The surface this nanobody covers is a largely helical face and an adjoining loop on its target, a colicin immunity domain-containing protein from Actinomycetes. Basic side chains lie on one side, acidic ones on the other, and hydrophobic ones between them.

Target sequence: MAQQLKLVDALLNGSLSGPDFARAWLAERRESLNMGERLREPFDRALNQVFYAIEDYVIDPELREPGDMTDDDLVNCVAAARELIDGLRQ

Starting nanobody: QVQLVESGGGLVQAGGSLRLSCAASGFISRKGFIYWYRQAPGKEREWVAAISARQRNIEYADSVKGRFTISRDNAKNTVYLQMNSLKPEDTAVYYCYVEDRREYWGQGTQVTVSA

A model of the two together, with the target as the first chain:
């Protein structure tokens, strides 16, 4: 959780690009899967929204087509997921 | 439920090639990623490659970049790993992995690369 939230904050404050965020997020998720770690259901659902947004996001800009998710679209999706996470922590 | 069956492993000389297959039975999610992992004796399992369900995102571990190619045939419900320029350090049991509401691991297929 803590590392994933650090990645979210870095994307949202502009210190991490969309492609770099996506790759780091996927790497962190692979590590979590490899160690058998699972978050509680409410947090898991919120974080899955980020994961599935990245699946729709074409990481390599050279492979993007008109109508594909933009970097700004990714940021908006991640910001929405951040709001859900913040609401659950209350 | 999803069952995953890997095949295509074997013994090959360094510099050779193998193509691994991961056949899925049952329903596979149309979102998320399908992965290859490997585990050598006495070592931790390590990630090798990933392909998104829509095949728009493909990622490789640095150690296999340029040598391995992951692909997916949705009509056959099968994921492939083409392994070229094999090295002895590629020797491992190779597993496919899918997340579709639950975690599913295949049984693994042995790849042995002799010097």
């Amino acid at each position: 959780m803590a590392q994933q939230l650090k990645l979210v904050d870095a994307l949202l404050n502009g210190s991490l690009s969309g492609p770099d965020f996506a790759r780091a997020w996927l790497a962190e998720r692979r590590e979590s899967l490899n160690m058998g770690e699972r978050l509680r259901e409410p947090f898991d659902r919120a974080l899955n929204q980020v994961f599935y947004a990245i699946e729709d996001y074409v990481i390599d800009p050279e492979l993007r087509e008109p109508g594909d998710m933009t970097d700004d679209d990714l940021v908006n999706c991640v910001a929405a997921a951040r709001e859900l996470i913040d609401g659950l922590r209350q | 439920q999803v069952q995953l069956v890997e095949s295509g492993g074997g013994l090959v000389q360094a510099g050779g090639s193998l193509r691994l297959s991961c056949a899925a039975s049952g329903f596979i999610s149309r979102k998320g990623f399908i992965y290859w992992y490997r585990q050598a004796p006495g070592k931790e399992r390590e990630w090798v490659a990933a392909i998104s369900a829509r095949q728009r995102n493909i990622e490789y571990a640095d150690s296999v970049k340029g040598r391995f190619t992951i692909s997916r045939d949705n009509a056959k419900n099968t994921v492939y790993l083409q392994m070229n320029s094999l090295k002895p350090e590629d020797t491992a049991v190779y597993y496919c992995y899918v997340e579709d509401r639950r975690e599913y691991w295949g049984q693994g297929t042995q790849v042995t690369v002799s010097a």

Residues are numbered sequentially along each chain, without an antibody numbering scheme. Every structure and outcome here is a computed prediction, with no measurement behind it.

At the start, the binder's CDR2 faces the target's acidic E55, D56 and D68, while binder glutamates pair with target R23, R29 and R38. Binder aromatics lie against target L26, R30, L33 and F51. Each variant makes its substitutions in the best design so far, initially the starting nanobody.

Q: What do S52K and E103Q do to binding?

A: They are predicted to impair it. Binder S52 in CDR2 originally rests against target E55, and E103 in CDR3 forms a salt bridge with target R38. Lysine adds length and glutamine removes a charge, but the variant cannot be placed reliably, so its contacts are unknown.

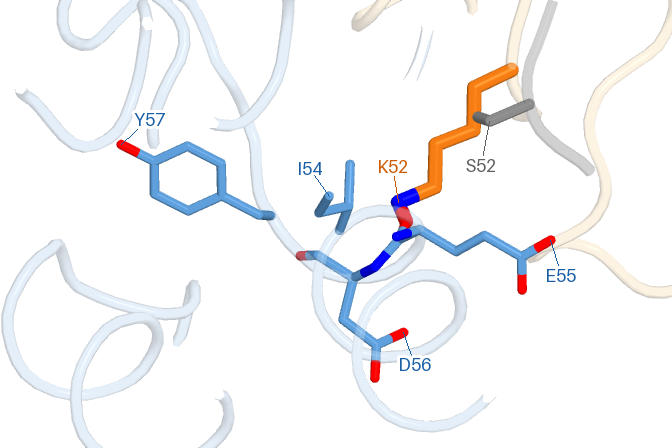
S52K near target I54, E55, D56 and Y57, with the old side chain gray, the new one orange and the target's residues blue. Dashes in these pictures mark polar contacts in a single prediction; only those that persist from model to model count as bonds in the text.

Q: Do Y97F and E99L weaken the interaction?

A: Yes, the modelled interaction weakens. In CDR3, Y97 lies against target L33 and E99 pairs with target R29 and R38. Leucine cannot form those salt bridges, a plausible cost, though no dependable complex emerges to confirm it.

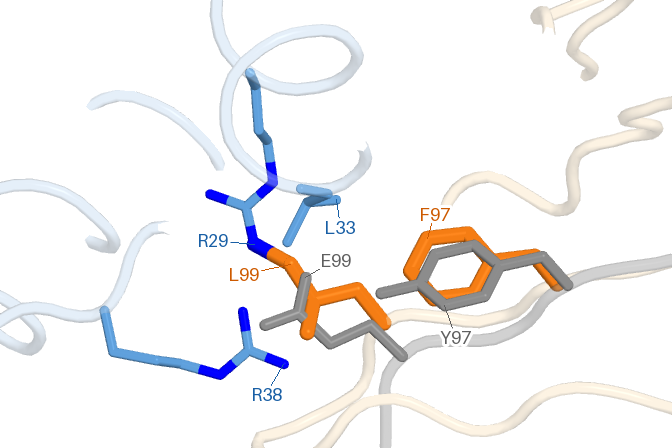
E99L and Y97F with target R29, L33 and R38.

Q: Does binding rise after G32Y, S52I and E59Q?

A: No, predicted binding falls. G32 in CDR1 only grazes target F51, Y52 and E55, S52 meets target E55, and E59 in CDR2 pairs with target R23. Added bulk or the lost charge could be responsible, but the variant's placement is too uncertain to tell.

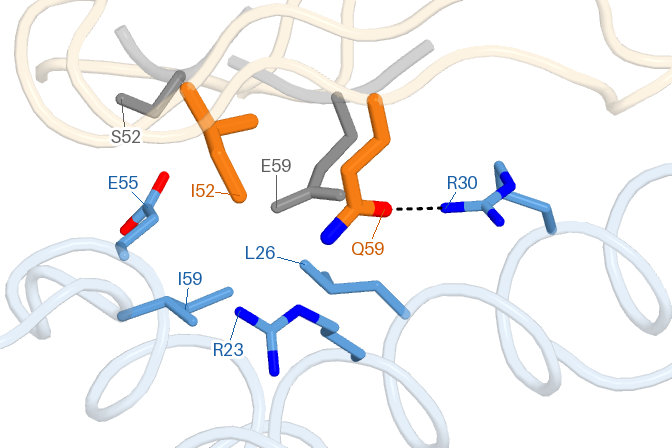
E59Q and S52I with target R23, L26, R30, E55 and I59.

Q: Could K31D and F33Q boost binding?

A: No, they are expected to reduce it. In CDR1, K31 leans on target Y52, and F33 nestles against target L26, F51 and E55. Polar glutamine probably suits that greasy patch poorly, and aspartate brings negative charge toward an acidic region. No trustworthy structure is available to test either idea.

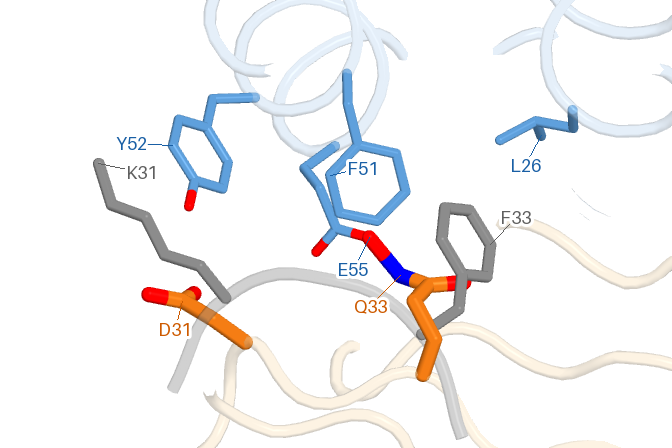
F33Q and K31D with target L26, F51, Y52 and E55.

Q: Does the variant with Y35M and Y97W at least match the best design so far?

A: No, it falls short in the prediction. The binder's tyrosines cover target R30 and L33, respectively. Methionine gives up a flat ring and tryptophan needs more room, but the binding arrangement is unresolved, leaving the cause open.

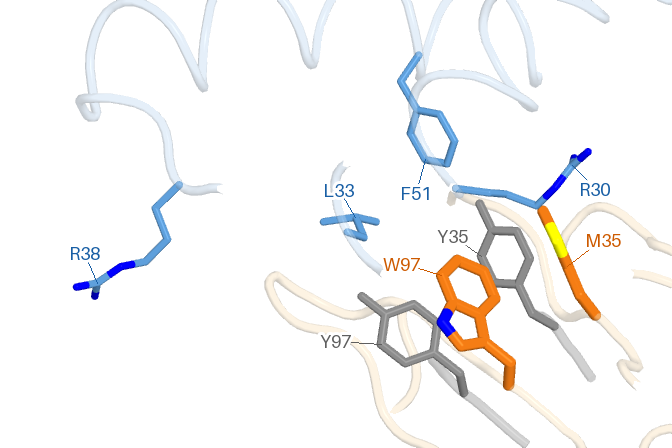
Y97W and Y35M with target R30, L33, R38 and F51.

Q: Is the variant with S52N and E59Y an improvement?

A: No, it is a predicted step backward, and the starting design stays. Asparagine lengthens the side chain beside target E55, while tyrosine removes the acid paired with target R23. The new contacts cannot be established. Both substitutions at binder position 59 remove its charge and appear in poorer variants, which hints that this salt bridge matters.

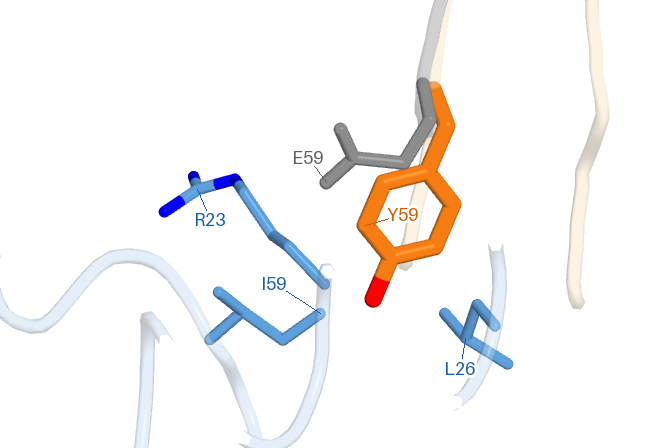
E59Y with target R23, L26 and I59, the variant laid onto the earlier design's pose.

Q: What effect do R56K and E103Q have on binding?

A: They enhance predicted binding, and both are carried forward. In CDR2, R56 touches target V58 and pairs with D68. K56 keeps V58, lies along target L63, hydrogen bonds to its backbone and forms a salt bridge with target E65. Lysine's flexible stem and charged tip seem well matched to this partly hydrophobic, partly acidic loop.

Q103 gives up the bridge to target R38 and merely brushes L33. Binder K31 shifts from target Y52 to D56, while F33 loses target F51 and R54 loses its bridge to target D56. The gain belongs to the pair of substitutions.

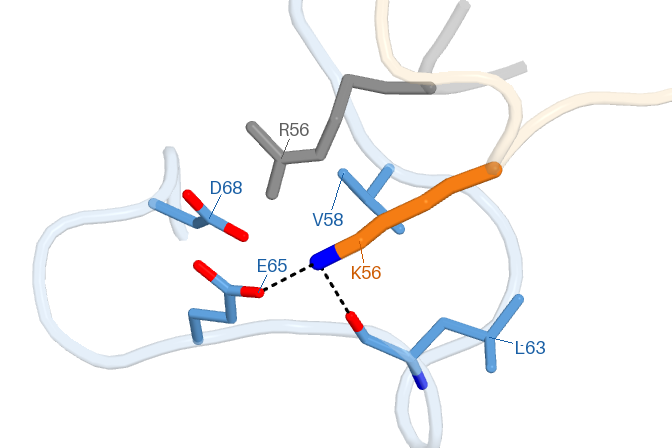
R56K with target V58, L63, E65 and D68.

Q: Do S52N and E99D loosen the binder's hold?

A: No, the modelled interaction tightens greatly, and both are kept. S52 by now has no consistent partner, whereas N52 hydrogen bonds to the backbone of target E55. The shorter D99 retains the salt bridge to target R29 and also meets F51, perhaps allowing a closer fit.

Binder F33 regains target F51, framework Y37 reaches target N34, and R54 bonds to the target's D56 backbone, although K31 leaves D56. The earlier setback with S52N may therefore reflect E59Y or the different background.

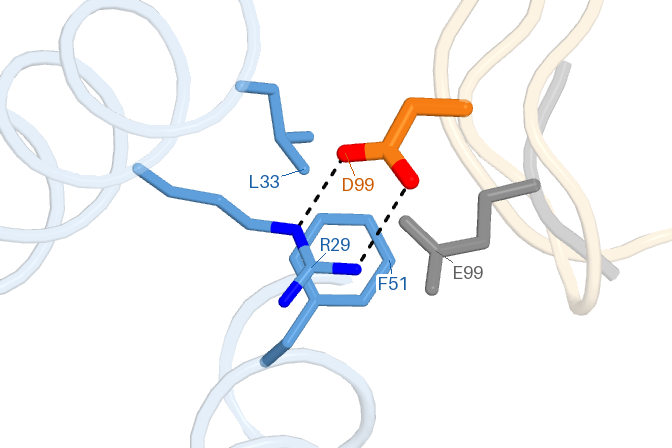
E99D with target R29, L33 and F51.

Q: Does binding increase with K31R and R54K?

A: No, computed binding falls. K31 only skims target E55, while R31 settles against target Y52. In CDR2, K54 keeps arginine's hydrogen bond to the target's D56 backbone but loses its salt bridge to target D68, which binder K56 picks up. Even swaps that preserve charge can rearrange ion pairs.

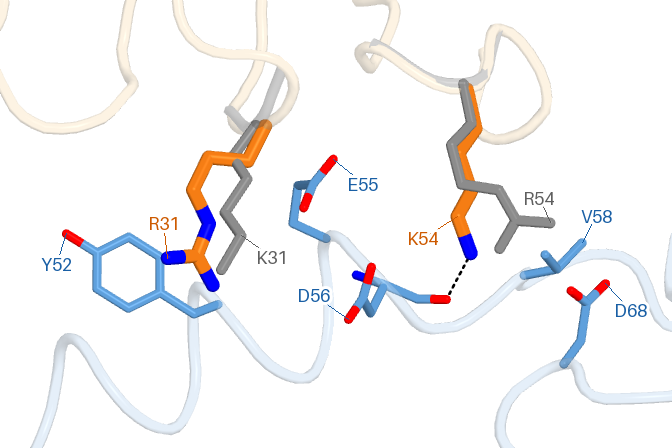
R54K and K31R with target Y52, E55, D56, V58 and D68.

Q: Could A53R, K56V and D100M strengthen binding?

A: No, they are expected to reduce it sharply. V56 still touches target V58 and L63, but cannot make lysine's backbone hydrogen bond or its salt bridge to target E65. R53 finds no lasting partner where alanine grazed target E55, and M100, like the aspartate before it, hardly engages the target. Framework contacts with target N34 also drop away. Losing lysine's charged tip is a likely contributor.

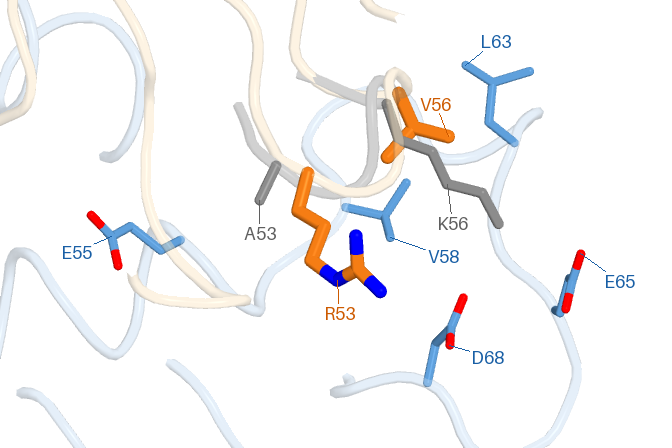
K56V and A53R with target E55, V58, L63, E65 and D68.

Q: Is the variant with K31R, G32W and R54K at least as good as the best design so far?

A: No, its predicted binding falls short. R31 gains a salt bridge to target D56, W32 scarcely reaches target E55 despite its size, and K54 keeps both of arginine's interactions. Binder Y37 and R45 lose contacts with target N34, which may offset the gain. Because K54 retains target D68 here, losing that bridge cannot explain both lysine variants.

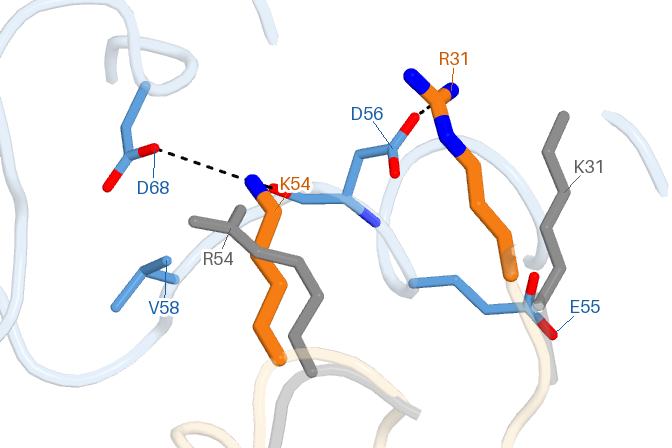
R54K and K31R with target E55, D56, V58 and D68.

Q: Do F33L and D99K improve on the best design so far?

A: No, the prediction is a large step backward. L33 in the binder keeps target L26 and F51 but no longer reaches E55. K99 puts a positive charge beside target R29, where aspartate formed a salt bridge, so repulsion is a likely cause. Binder N52 and R54 also lose their hydrogen bonds to the target backbone.

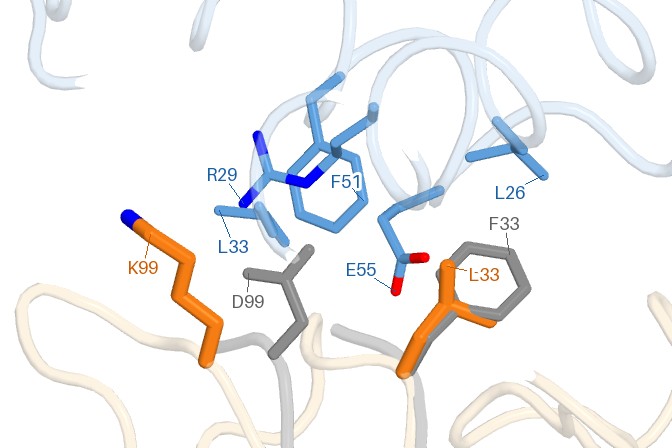
F33L and D99K with target L26, R29, L33, F51 and E55.

Q: How do N52S, D100N and R101D affect binding?

A: They impair it in the model. S52 loses asparagine's hydrogen bond to the target's E55 backbone, and N100 stays as peripheral as aspartate. D101 hydrogen bonds to target Y52, which arginine only brushed. Binder R54 trades target D68 for a bridge to D56, and K56 loses its bond to the target's L63 backbone. The disturbance in CDR2 may outweigh the gains in CDR3.

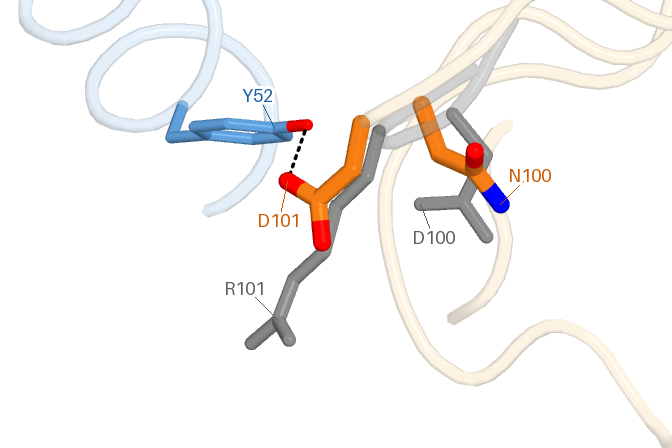
R101D and D100N with target Y52.

Q: Do Y35R and R54K weaken the interaction?

A: Yes, the predicted weakening is severe. Y35 lies against target R30, so arginine there could bring like charges together. R54 holds target D56 and D68, and every variant with lysine in its place fares worse. With no credible placement of this variant, the blame cannot be divided.

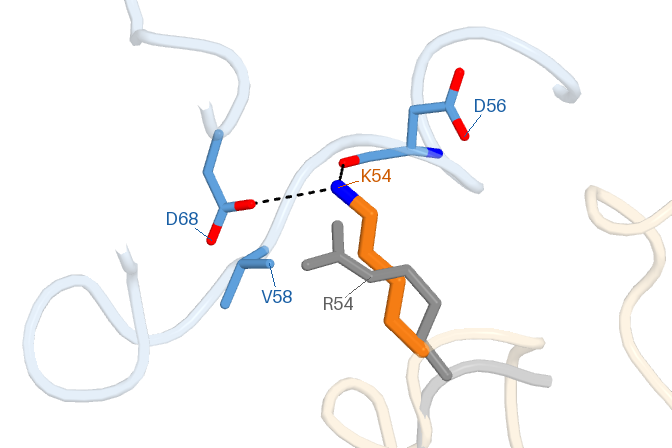
R54K with target D56, V58 and D68.

Q: Does binding rise after A53V, D100Y and R101D?

A: Yes, predicted binding rises, and all three are carried forward. D100 only skirts target R29 and Y52, whereas Y100 lies against target Y52 and E55, plausibly filling unused space with its ring. V53 and D101, like their predecessors, make only glancing contact. Binder K31 now meets target E55 and pairs with D56, and the G32 backbone bonds to target E55. Tyrosine's contribution is the most visible, but it is not isolated.

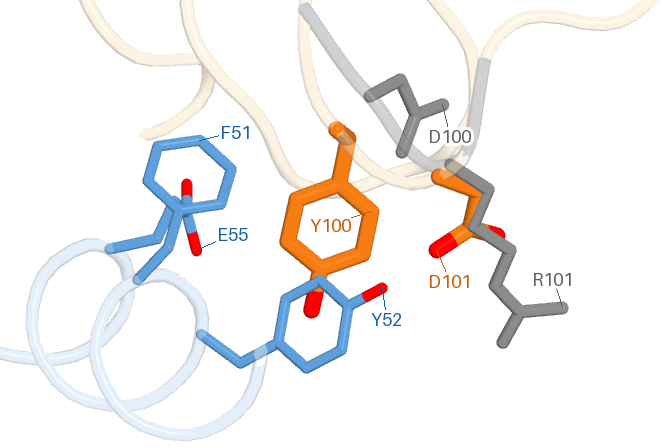
D100Y and R101D with target F51, Y52 and E55.

Q: Could Y35F, R54N and Y100F boost binding?

A: No, they are expected to reduce it greatly. F35 moves from target R30 to F51, neutral N54 loses the salt bridge to target D68, and F100 keeps only a faint touch on target Y52. Binder G32 and Y37 lose hydrogen bonds as well. The tyrosine hydroxyls may help position their rings, though the lost charge could matter as much.

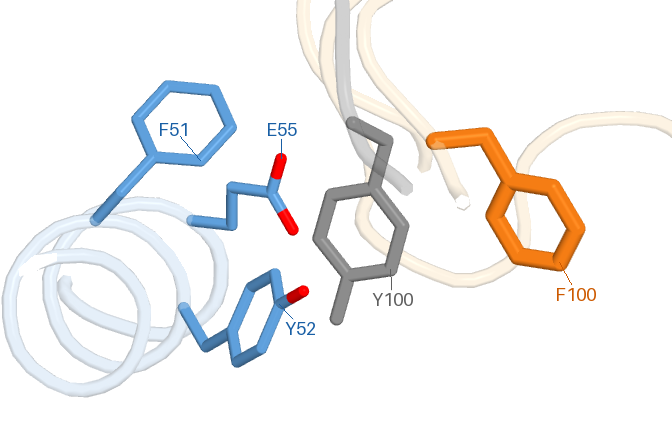
Y100F with target F51, Y52 and E55.

The overall best design carries S52N, A53V, R56K, E99D, D100Y, R101D and E103Q. It is predicted to bind far better than the start, with a confidently modelled interface.

Final sequence: QVQLVESGGGLVQAGGSLRLSCAASGFISRKGFIYWYRQAPGKEREWVAAINVRQKNIEYADSVKGRFTISRDNAKNTVYLQMNSLKPEDTAVYYCYVDYDRQYWGQGTQVTVSA

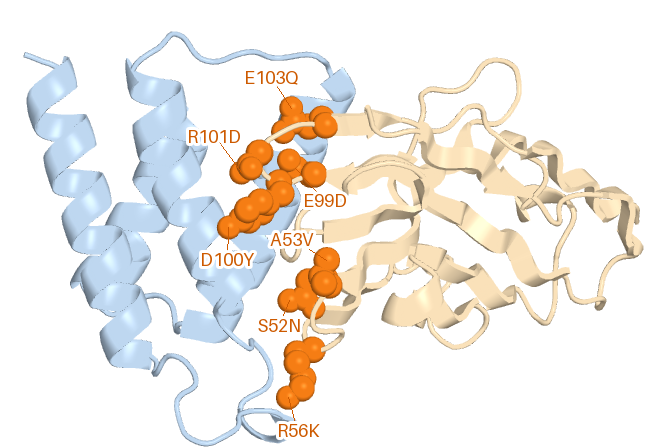
The whole final complex, with the target pale blue, the binder pale orange and the side chains that differ from the start as orange spheres.

For this target, the predictions favor aromatic side chains in the middle of the interface: binder F33 against target L26 and F51, Y35 and W47 against target R30, Y97 against target L33, and Y100 against target Y52 and E55. Around them, they favor complementary charges. Binder E59 and D99 face target R23 and R29, while binder K31, R54 and K56 face target D56, D68 and E65. Binder N52 and N57 supply amides that hydrogen bond to the target backbone, and framework Y37 and R45 hold target N34.

The predictions argue against positive charge beside target R29 or R30, neutral replacements at binder positions 54, 56, 59 and 99, bulky residues at 32, and replacing the rings at 33 and 35. Even R54K and tyrosine-to-phenylalanine swaps appear only in poorer variants. Since every variant combines substitutions, these preferences are inferences from combinations rather than the effects of single residues.